# A nanobody against an Aspergillus lipocalin-like protein

## The starting design and how it sits

The starting design is a 124-residue nanobody (VHH), modelled against a lipocalin-like domain-containing protein from Aspergillus.

Target sequence: MPSATGALSANFNNFTGKWNVEGYEAELHGNFSQSVENWQSDATLEYDNVQDLVGTFSVQSGPSYVGVLDISLTLTNQAGKQIKITGPLSSPISQRTPIAGQGSWSIRM

Starting design: QVQLVESGGGLVQAGDSLRLACAASGITSGLVMMGWFRQAPGKEREYIARITMSDGSTYYADSVKGRYTISRDNAKNTAYLQMNSLKPEDTANYYCAALFRYSSGYGSGYEAYWGQGTQVTVSS

Predicted complex (target, then binder):
């Protein structure tokens, strides 16, 4: 499973992330369905193909959470491909919170 | 299975120092990070400090910055919390936590383990 290391952070319900994926700069932006404390993570992106990092996605409720010590997001794009983001939190947050949401990718050379 | 055992708590006077230890045992491959939390009576659990095991980088809560120091001994899978200039408001149950990275057939992720806590009581 290909992976890339990068960063993901959130302010309340807004999240942004950035990875270098096979030479491309892959960014995502989105919103969770509920607010959580502000956080950041040196996060790992796991993907099948770099072409899956395009368009819109949902953050799947159920497997996705933030806290207390880590984050795990399962994204599903419009083609049904799953992309996983996991990482430690730079500082812990108060509760492990199940999360859902949506967003989009922006990829450039 | 991983177990975390804290030690070093006790009753001390204001101004004293105390050193806590947290040792991880069992299958310890994948240990990424160890940290300390505390919980005073009637209060929510508070994050104190954490250390990344691979490179020793640290983070501290503002409430303890400058007074507490976290360190590690990778050979013993142990994190230490040196607490200086203790105040009565530092009285709490102190918990160790450890974060492990794992891999499964559905990808990889993290799992956190918690110790049972060690009591620190600071009298004036």
């Amino acid at each position: 499973m290909p992976s890339a290391t990068g960063a993901l952070s959130a302010n309340f319900n807004n999240f942004t992330g950035k990875w270098n994926v096979e030479g491309y700069e892959a960014e995502l932006h989105g919103n969770f369905s509920q607010s959580v404390e502000n956080w950041q993570s040196d996060a790992t992106l796991e993907y099948d193909n770099v072409q899956d990092l395009v368009g819109t996605f949902s953050v799947q409720s159920g497997p996705s959470y933030v806290g207390v010590l880590d984050i795990s997001l399962t994204l599903t794009n419009q083609a049904g491909k799953q992309i996983k983001i996991t990482g430690p939190l730079s500082s812990p947050i108060s509760q492990r919170t199940p999360i859902a949401g949506q967003g989009s990718w922006s990829i450039r050379m | 299975q991983v177990q975390l055992v804290e030690s070093g708590g006790g009753l001390v006077q204001a101004g004293d120092s105390l050193r806590l230890a947290c040792a991880a045992s069992g299958i310890t491959s994948g240990l990424v990070m160890m940290g300390w939390f505390r919980q005073a009576p009637g209060k929510e659990r508070e994050y104190i400090a954490r250390i990344t095991m691979s490179d020793g980088s640290t983070y501290y809560a503002d409430s303890v910055k400058g007074r507490y120091t976290i360190s590690r001994d990778n050979a013993k899978n142990t994190a230490y919390l040196q607490m200086n200039s203790l105040k009565p408001e530092d009285t709490a149950n102190y918990y160790c936590a450890a974060l492990f990275r794992y891999s499964s057939g559905y990808g990889s992720g993290y799992e956190a383990y918690w110790g049972q806590g060690t009591q620190v009581t600071v009298s004036s």

Every structure and binding outcome here is a prediction computed from a modelled interface, not a measurement. Numbering runs sequentially along each chain, without an antibody scheme, and residues belong to the binder unless marked as the target's.

Of the nanobody's three variable loops, CDR3 makes the broadest contact. Its Leu99 rests on target Leu69, Asp70 and Pro88, while Tyr110 covers target Asp70, Thr86, Gly87 and Pro88. Ala112 meets target Leu69, and Ser108 hydrogen-bonds to target Glu46. From CDR2, Arg50 bonds to the backbone of target Ser90. Framework residues Phe37, Tyr47 and Trp114 lie against the target loops around Val68 and Pro92.

Each design is made from, and compared with, the best so far, called the working design.

## CDR3 and the target's strands

Design 1 puts serine in place of Tyr59, tyrosine in place of Leu99, histidine in place of Arg101 and arginine in place of Ser108. Leu99 and Ser108 make the contacts above; Tyr59 grazes target Ser90, and Arg101 target Thr44 and Glu46. Do these changes tend to improve or spoil binding?

Prediction: They tend to spoil it badly, and no reliable pose emerges. Crowding at 99 or lost hydrogen bonding at 108 could contribute.

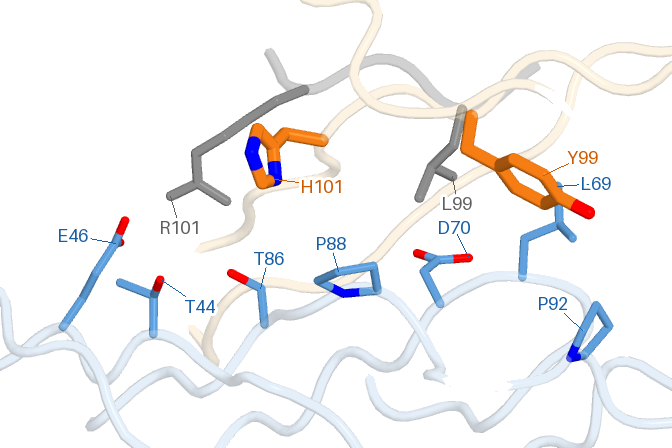
Tyrosine at 99 and histidine at 101 are overlaid on the earlier pose near target Glu46, Leu69 and Pro88, with old side chains gray, new ones orange and target residues blue. Throughout, dashed lines are the polar contacts of just the one model drawn; only those that persist from model to model count as bonds in the text.

Design 2 puts arginine in place of Gly107 and valine in place of Gly109. The glycines brush target Glu46 and Thr86, respectively. Would one anticipate weaker binding?

Prediction: Yes, much weaker. The binder cannot be placed with confidence, perhaps because this stretch has little room for bulky side chains.

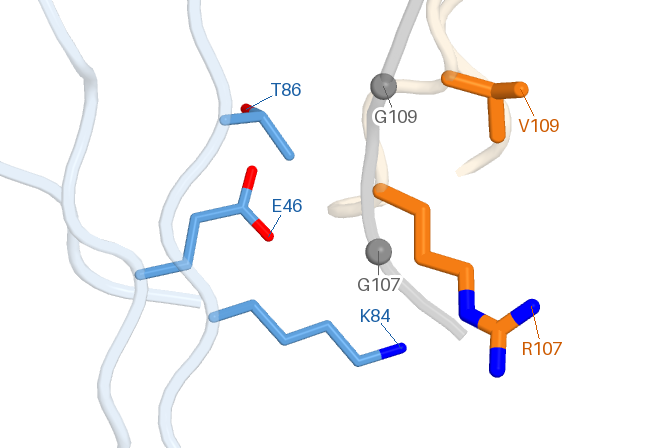
Arginine at 107 and valine at 109 are overlaid on the earlier pose near target Glu46, Lys84 and Thr86.

Design 3 puts threonine in place of Tyr110, which covers target Asp70 and Thr86 through Pro88, and glycine in place of Ala112, which meets target Leu69. Does this compromise recognition?

Prediction: Yes, recognition is compromised, and the pose is uncertain. Both side chains shrink, which plausibly removes useful packing.

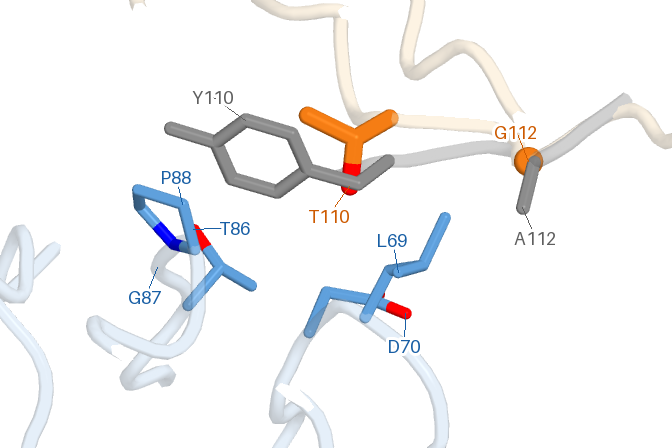
Threonine at 110 and glycine at 112 are overlaid on the earlier pose beside target Leu69, Asp70 and Pro88.

Design 4 puts phenylalanine in place of both Leu99 and Tyr106, glycine in place of Ser108 and lysine in place of Tyr110. Leu99 and Tyr110 share target Asp70 and Pro88, Ser108 bonds to target Glu46, and Tyr106 has no lasting contact. Would this help or hurt?

Prediction: Hurt, severely. No dependable pose forms, possibly because packing and hydrogen bonding are disturbed together.

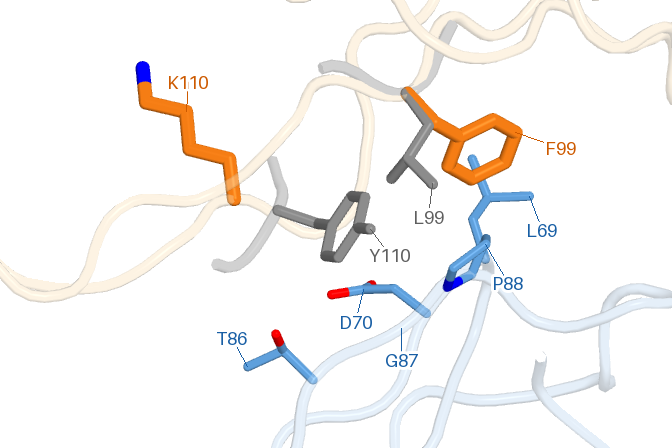
Lysine at 110 and phenylalanine at 99 are overlaid on the earlier pose near target Leu69, Asp70 and Pro88.

Design 5 puts threonine in place of Arg101, which only skims target Thr44 and Glu46. Does this tend to improve or spoil binding?

Prediction: It tends to improve it, and this becomes the working design. Thr101 has no lasting target contact. Elsewhere, Tyr47 gains a backbone hydrogen bond to target Ser94, and Phe37 leaves target Pro92. The benefit seems indirect: the shorter side chain may let the binder settle differently.

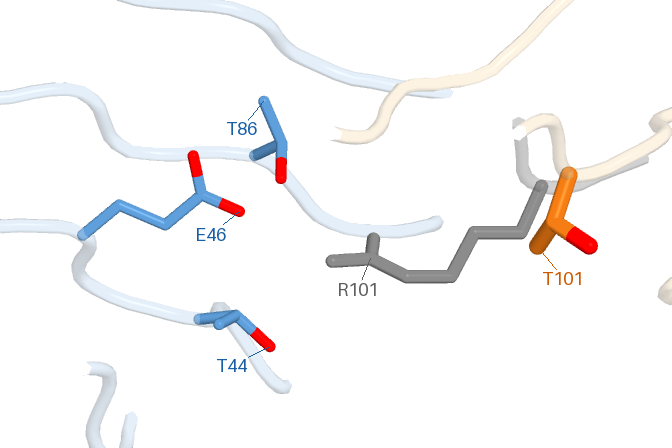
Threonine in place of Arg101 is shown with target Thr44, Glu46 and Thr86.

Design 6 puts isoleucine in place of Met34, a CDR1 residue without steady target contact, and serine in place of Gly107, which brushes target Glu46. Would one anticipate weaker binding?

Prediction: No, one would anticipate far better binding, and both changes are carried forward. Ser107 hydrogen-bonds to target Glu46, while Ile34 stays off the target. Tyr106 gains a backbone-to-backbone bond with target Met1, and the backbone of Arg45 trades target Ser94 for Gln95. A small hydroxyl group suits a carboxylate partner, making serine a plausible cause, though isoleucine may contribute.

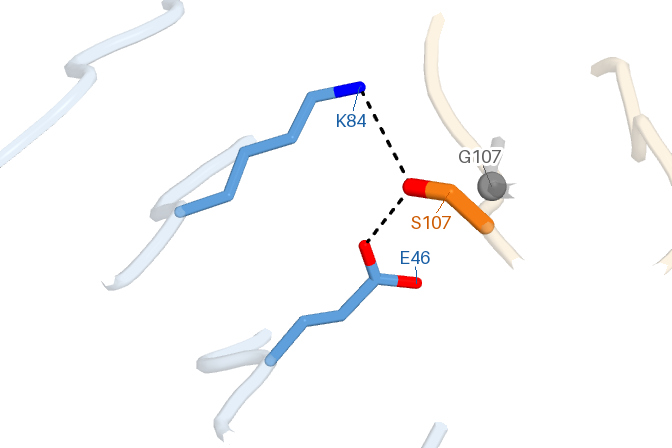
Serine in place of Gly107 is shown with target Glu46 and Lys84.

## CDR2, its neighbours and the target's loops

Design 7 puts valine in place of Met33, glutamate in place of Arg50, histidine in place of Tyr59 and tyrosine in place of Leu99. In the working design, Met33 and Leu99 share target Leu69, Arg50 engages target Ser90 and Pro92, and Tyr59 rests on target Ser91. Is recognition compromised?

Prediction: Yes, severely, with no trustworthy pose. Among several possible causes, glutamate cannot donate arginine's hydrogen bond.

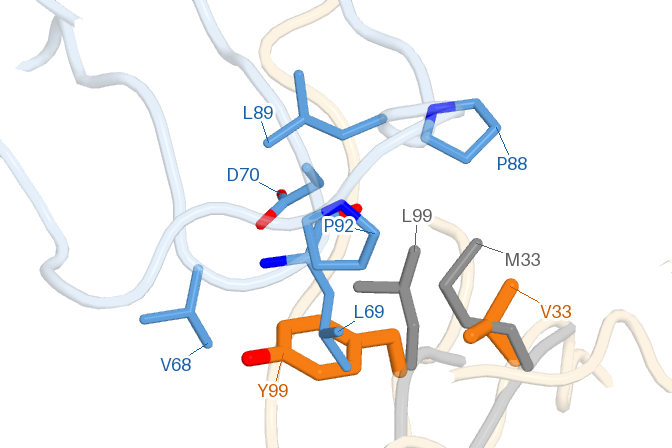
Tyrosine at 99 and valine at 33 are overlaid on the earlier pose near target Leu69, Asp70 and Pro88.

Design 8 puts valine in place of Arg50, lysine in place of Tyr106, asparagine in place of Ser107 and arginine in place of Tyr110. Their target partners include Ser90, Met1, Glu46 and Pro88, respectively. Would this help or hurt?

Prediction: Hurt, greatly. The pose is unresolved, probably because contacts across the site change at once.

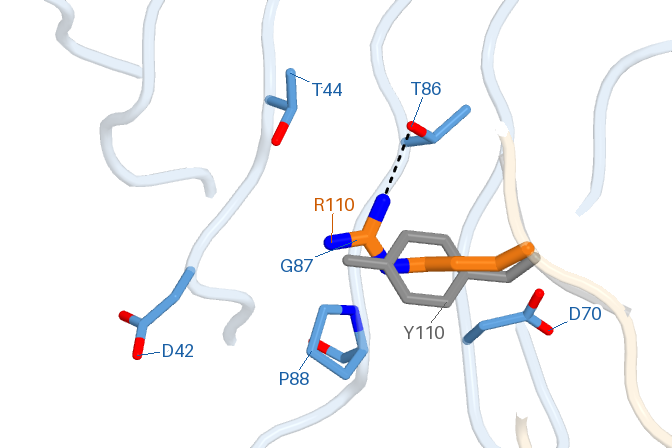
Arginine in place of Tyr110 is shown with target Asp70, Thr86 and Pro88.

Design 9 puts methionine in place of Ile34, arginine in place of Met53, tyrosine in place of Ser103 and serine in place of Ala112. None of these, including Ala112, steadily touches the target in the working design. Do the changes tend to improve or spoil binding?

Prediction: They tend to spoil it. Ser112 grazes target Leu69, and Met33 loses its contact there. Poorer coverage of that leucine may be the cost.

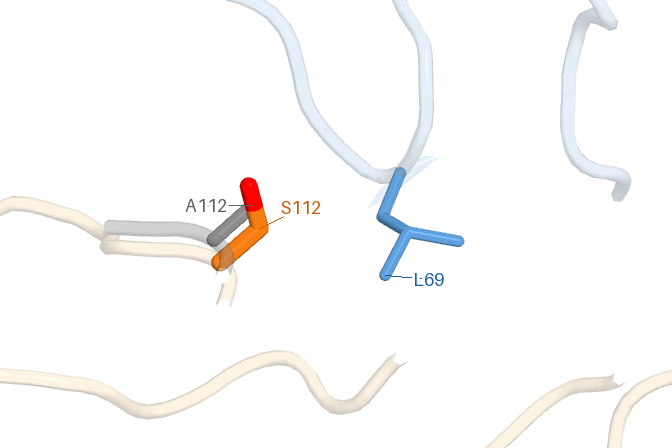
Serine in place of Ala112 is shown beside target Leu69.

Design 10 puts tryptophan in place of Met53, which has no regular target partner. Would one anticipate weaker binding?

Prediction: No, comparable binding is anticipated, and the working design stays. Trp53 also finds no partner, which likely explains the tolerance.

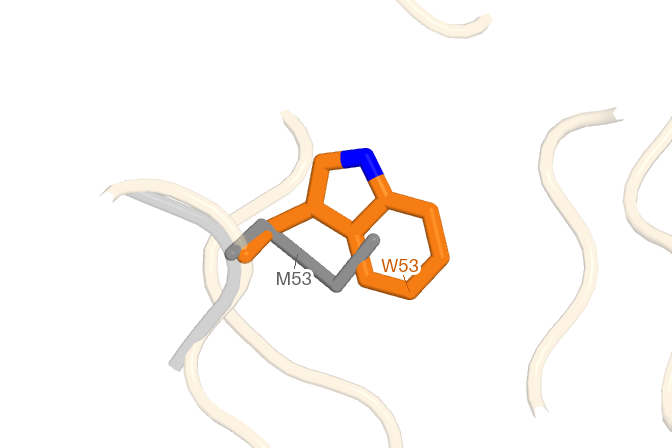
Tryptophan in place of Met53 is shown, with no target residue near enough to draw.

Design 11 puts glycine in place of Arg50, which bonds to the backbone of target Ser90 and leans on target Pro92. Does this compromise recognition?

Prediction: Yes, recognition is compromised. Gly50 loses the bond and merely grazes target Pro92. Met33 and Tyr59 now meet that proline, but Met33 leaves target Leu69, and Arg45 and Ser108 lose bonds to target Ser94 and Lys84, respectively. Arginine appears to steady the wider interface.

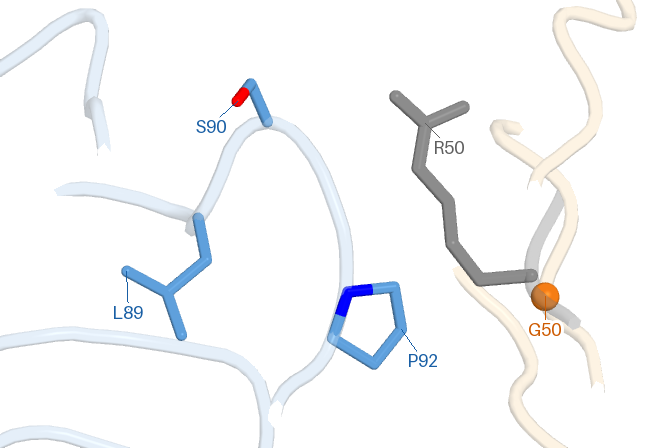
Glycine in place of Arg50 is shown with target Leu89, Ser90 and Pro92.

## CDR3, from target Met1 to target Leu69

Design 12 puts tryptophan in place of Tyr106 and alanine in place of Gly109. Tyr106 lies against target Met1, pairs with its backbone and hydrogen-bonds to target Asp48; Gly109 skims target Thr86. Would this help or hurt?

Prediction: Hurt, badly. Trp106 keeps the packing but neither bond, Ala109 has no steady contact, and Ser108 loses its backbone bond to target Lys84. The missing tyrosine hydroxyl, a stiffer loop or both could be responsible.

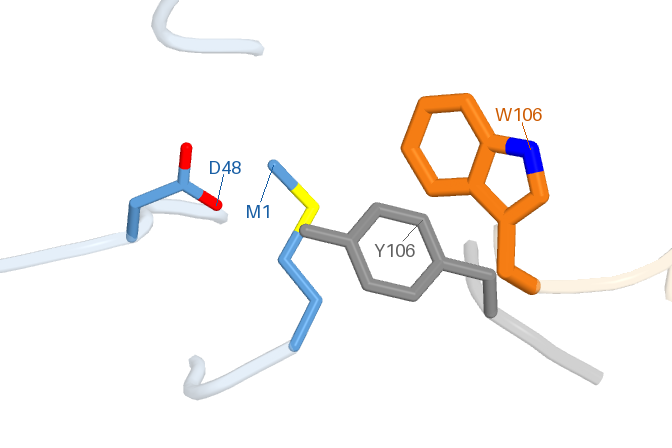
Tryptophan in place of Tyr106 is shown with target Met1 and Asp48.

Design 13 puts tyrosine in place of Arg50, proline in place of Ala97, serine in place of Tyr106 and glycine in place of Tyr110. Ala97 brushes target Leu69; the others engage the target around Ser90, Met1 and Pro88, respectively. Does this tend to improve or spoil binding?

Prediction: It tends to spoil it severely, leaving no credible pose. Losing both CDR3 rings probably strips away packing, and proline may distort the loop's base.

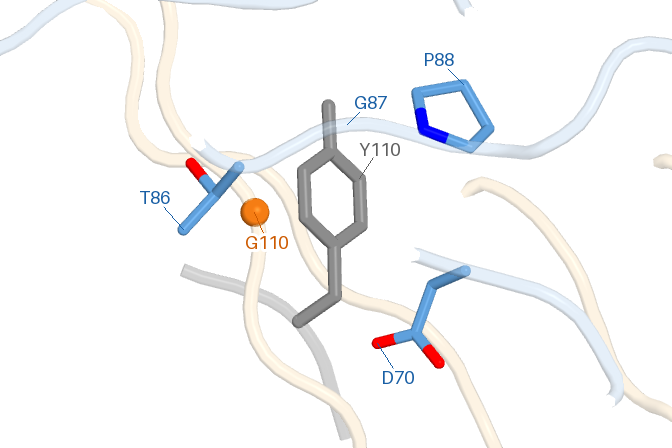
Glycine in place of Tyr110 is shown with target Asp70, Thr86, Gly87 and Pro88.

Design 14 puts phenylalanine in place of Tyr59, methionine in place of Tyr106, glutamate in place of Ser108 and asparagine in place of Gly109. In order, the old residues touch target Ser91; Met1 and Asp48; Glu46 and Lys84; and, faintly, Thr86. Would one anticipate weaker binding?

Prediction: Yes, far weaker. Phe59 and Met106 preserve packing, and Asn109 bonds to target Lys84. However, the hydrogen bonds at 106 vanish, Arg45 loses target Gln95, and Glu108 keeps only a backbone bond to target Glu46. Repulsion between those glutamates may add to the loss.

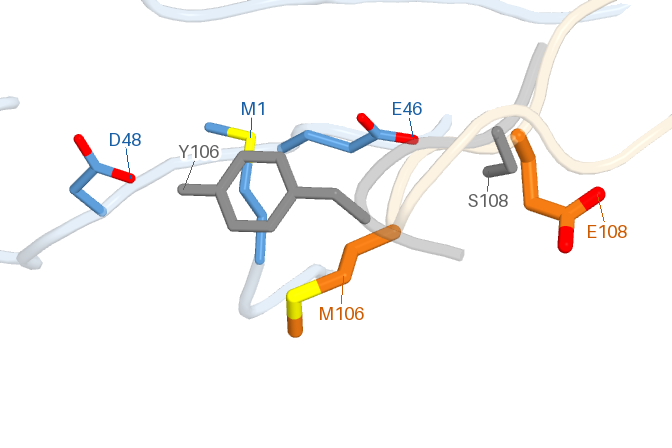
Glutamate at 108 and methionine at 106 are shown with target Met1, Glu46 and Asp48.

Design 15 puts methionine in place of Ile34 and aspartate in place of Ala112, neither of which holds a steady target contact. Does this compromise recognition?

Prediction: Yes, greatly. Asp112 only brushes target Leu69, Met33 leaves it, and Arg45 and Tyr47 lose backbone bonds to target Gln95 and Ser94, respectively. A charge beside leucine is plausibly costly, although the change at 34 may share the blame.

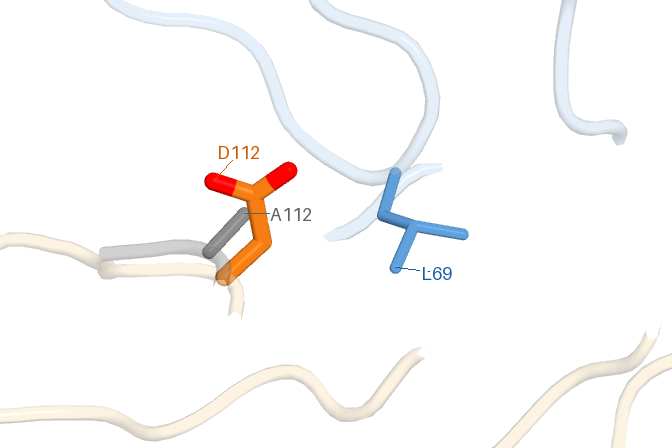
Aspartate in place of Ala112 is shown beside target Leu69.

Design 16 puts serine in place of Tyr102, which scarcely reaches target Lys84. Would this help or hurt?

Prediction: Hurt, by a wide margin. Ser102 has no lasting contact, and backbone bonds disappear between Tyr106 and target Met1 and between Arg45 and target Gln95. The ring may support CDR3's shape, so a residue can matter while hardly meeting the target.

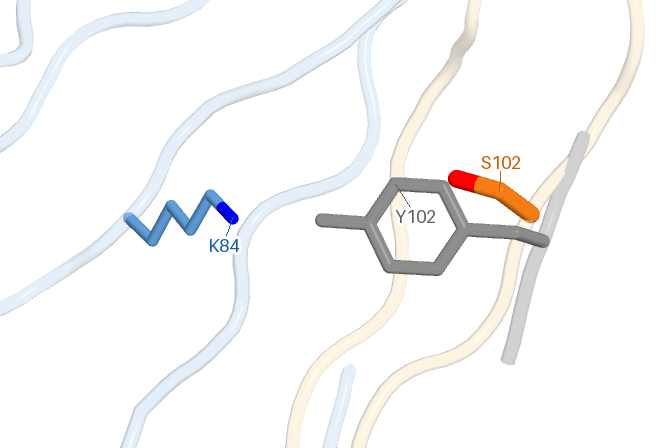
Serine in place of Tyr102 is shown with target Lys84.

Design 17 puts asparagine in place of Tyr59, tyrosine in place of Ala97, isoleucine in place of Leu99 and threonine in place of Tyr110. Tyr59 meets target Ser91, Ala97 grazes target Leu69, and Leu99 and Tyr110 share target Asp70 and Pro88. Does this tend to improve or spoil binding?

Prediction: It tends to spoil it. The binder shifts: Asn59 meets target Pro92, Tyr97 bonds to target Asp70, and Thr110 bonds to target Thr86 and Gly87. Neither Ile99 nor Thr110 covers target Pro88, and framework bonds to target Ser94 and Gln95 go. The new bonds apparently do not repay these losses.

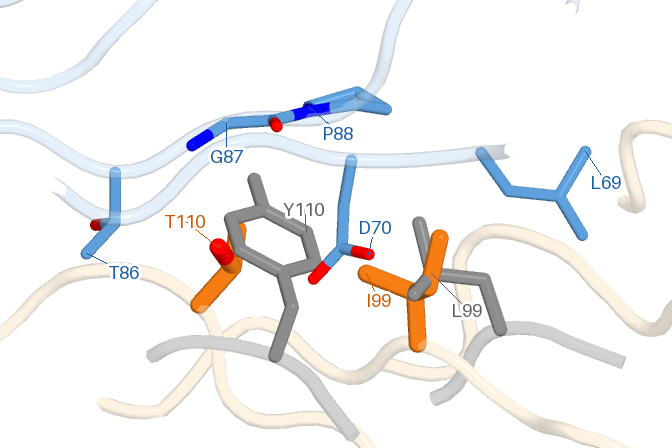
Threonine at 110 and isoleucine at 99 are shown with target Leu69, Asp70, Thr86 and Pro88.

Design 18 puts glutamate in place of Ser29, tryptophan in place of Met53, and threonine in place of both Ser104 and Ala112. None of the old residues consistently touches the target. Would one anticipate weaker binding?

Prediction: No, one would anticipate better binding, and all four changes are kept. Only Thr112 gains a contact, resting on target Leu69. Its methyl group may supply packing that serine and aspartate lack. Tryptophan at 53 is neutral alone, but no design isolates the other changes.

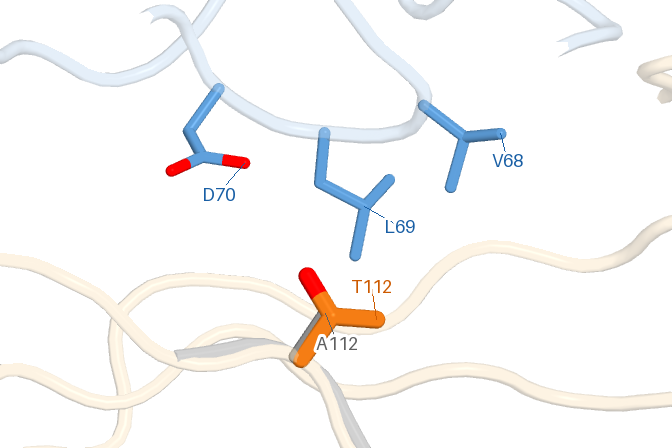
Threonine in place of Ala112 is shown with target Val68, Leu69 and Asp70.

## The whole interface

Design 18 is the best overall, with a confidently modelled interface and far better predicted binding than the start. It carries Glu29, Ile34, Trp53, Thr101, Thr104, Ser107 and Thr112.

Final design: QVQLVESGGGLVQAGDSLRLACAASGITEGLVMIGWFRQAPGKEREYIARITWSDGSTYYADSVKGRYTISRDNAKNTAYLQMNSLKPEDTANYYCAALFTYSTGYSSGYETYWGQGTQVTVSS

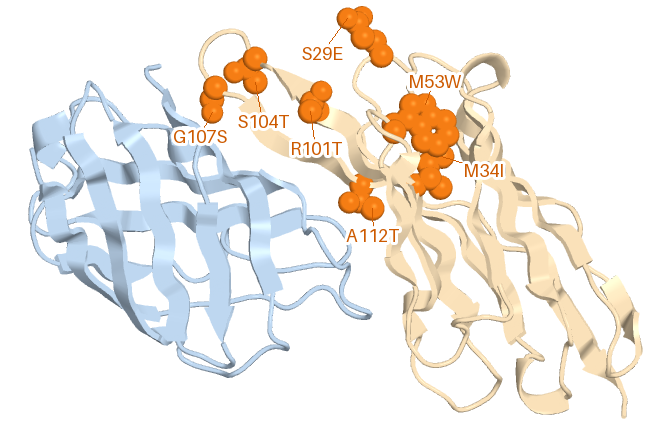
The final complex shows the target in pale blue, the binder in pale orange and side chains that differ from the start as orange spheres.

The predictions favor a binder that covers target Val68, Leu69 and Pro88 with nonpolar surface: leucine at 99, a tyrosine ring at 110 and probably a small, uncharged threonine at 112, supported by Met33, Phe37 and Trp114.

Around that patch, they favor hydrogen bonds. Small serines at 107 and 108 suit target Glu46, tyrosine at 106 reaches target Met1 and Asp48, and a long arginine at 50 reaches the backbone of target Ser90. Framework Arg45 and Tyr47 hold the target loop around Ser94. Behind the contacts, the predictions prefer threonine to arginine at 101 and tyrosine to serine at 102, and possibly isoleucine at 34.

They most directly disfavor trimming Arg50 or Tyr102. With less certainty, since the changes come in groups, they also disfavor rings at 99, charges at 107, 108 or 112, anything larger than glycine at 109, and replacing Tyr106 or Tyr110.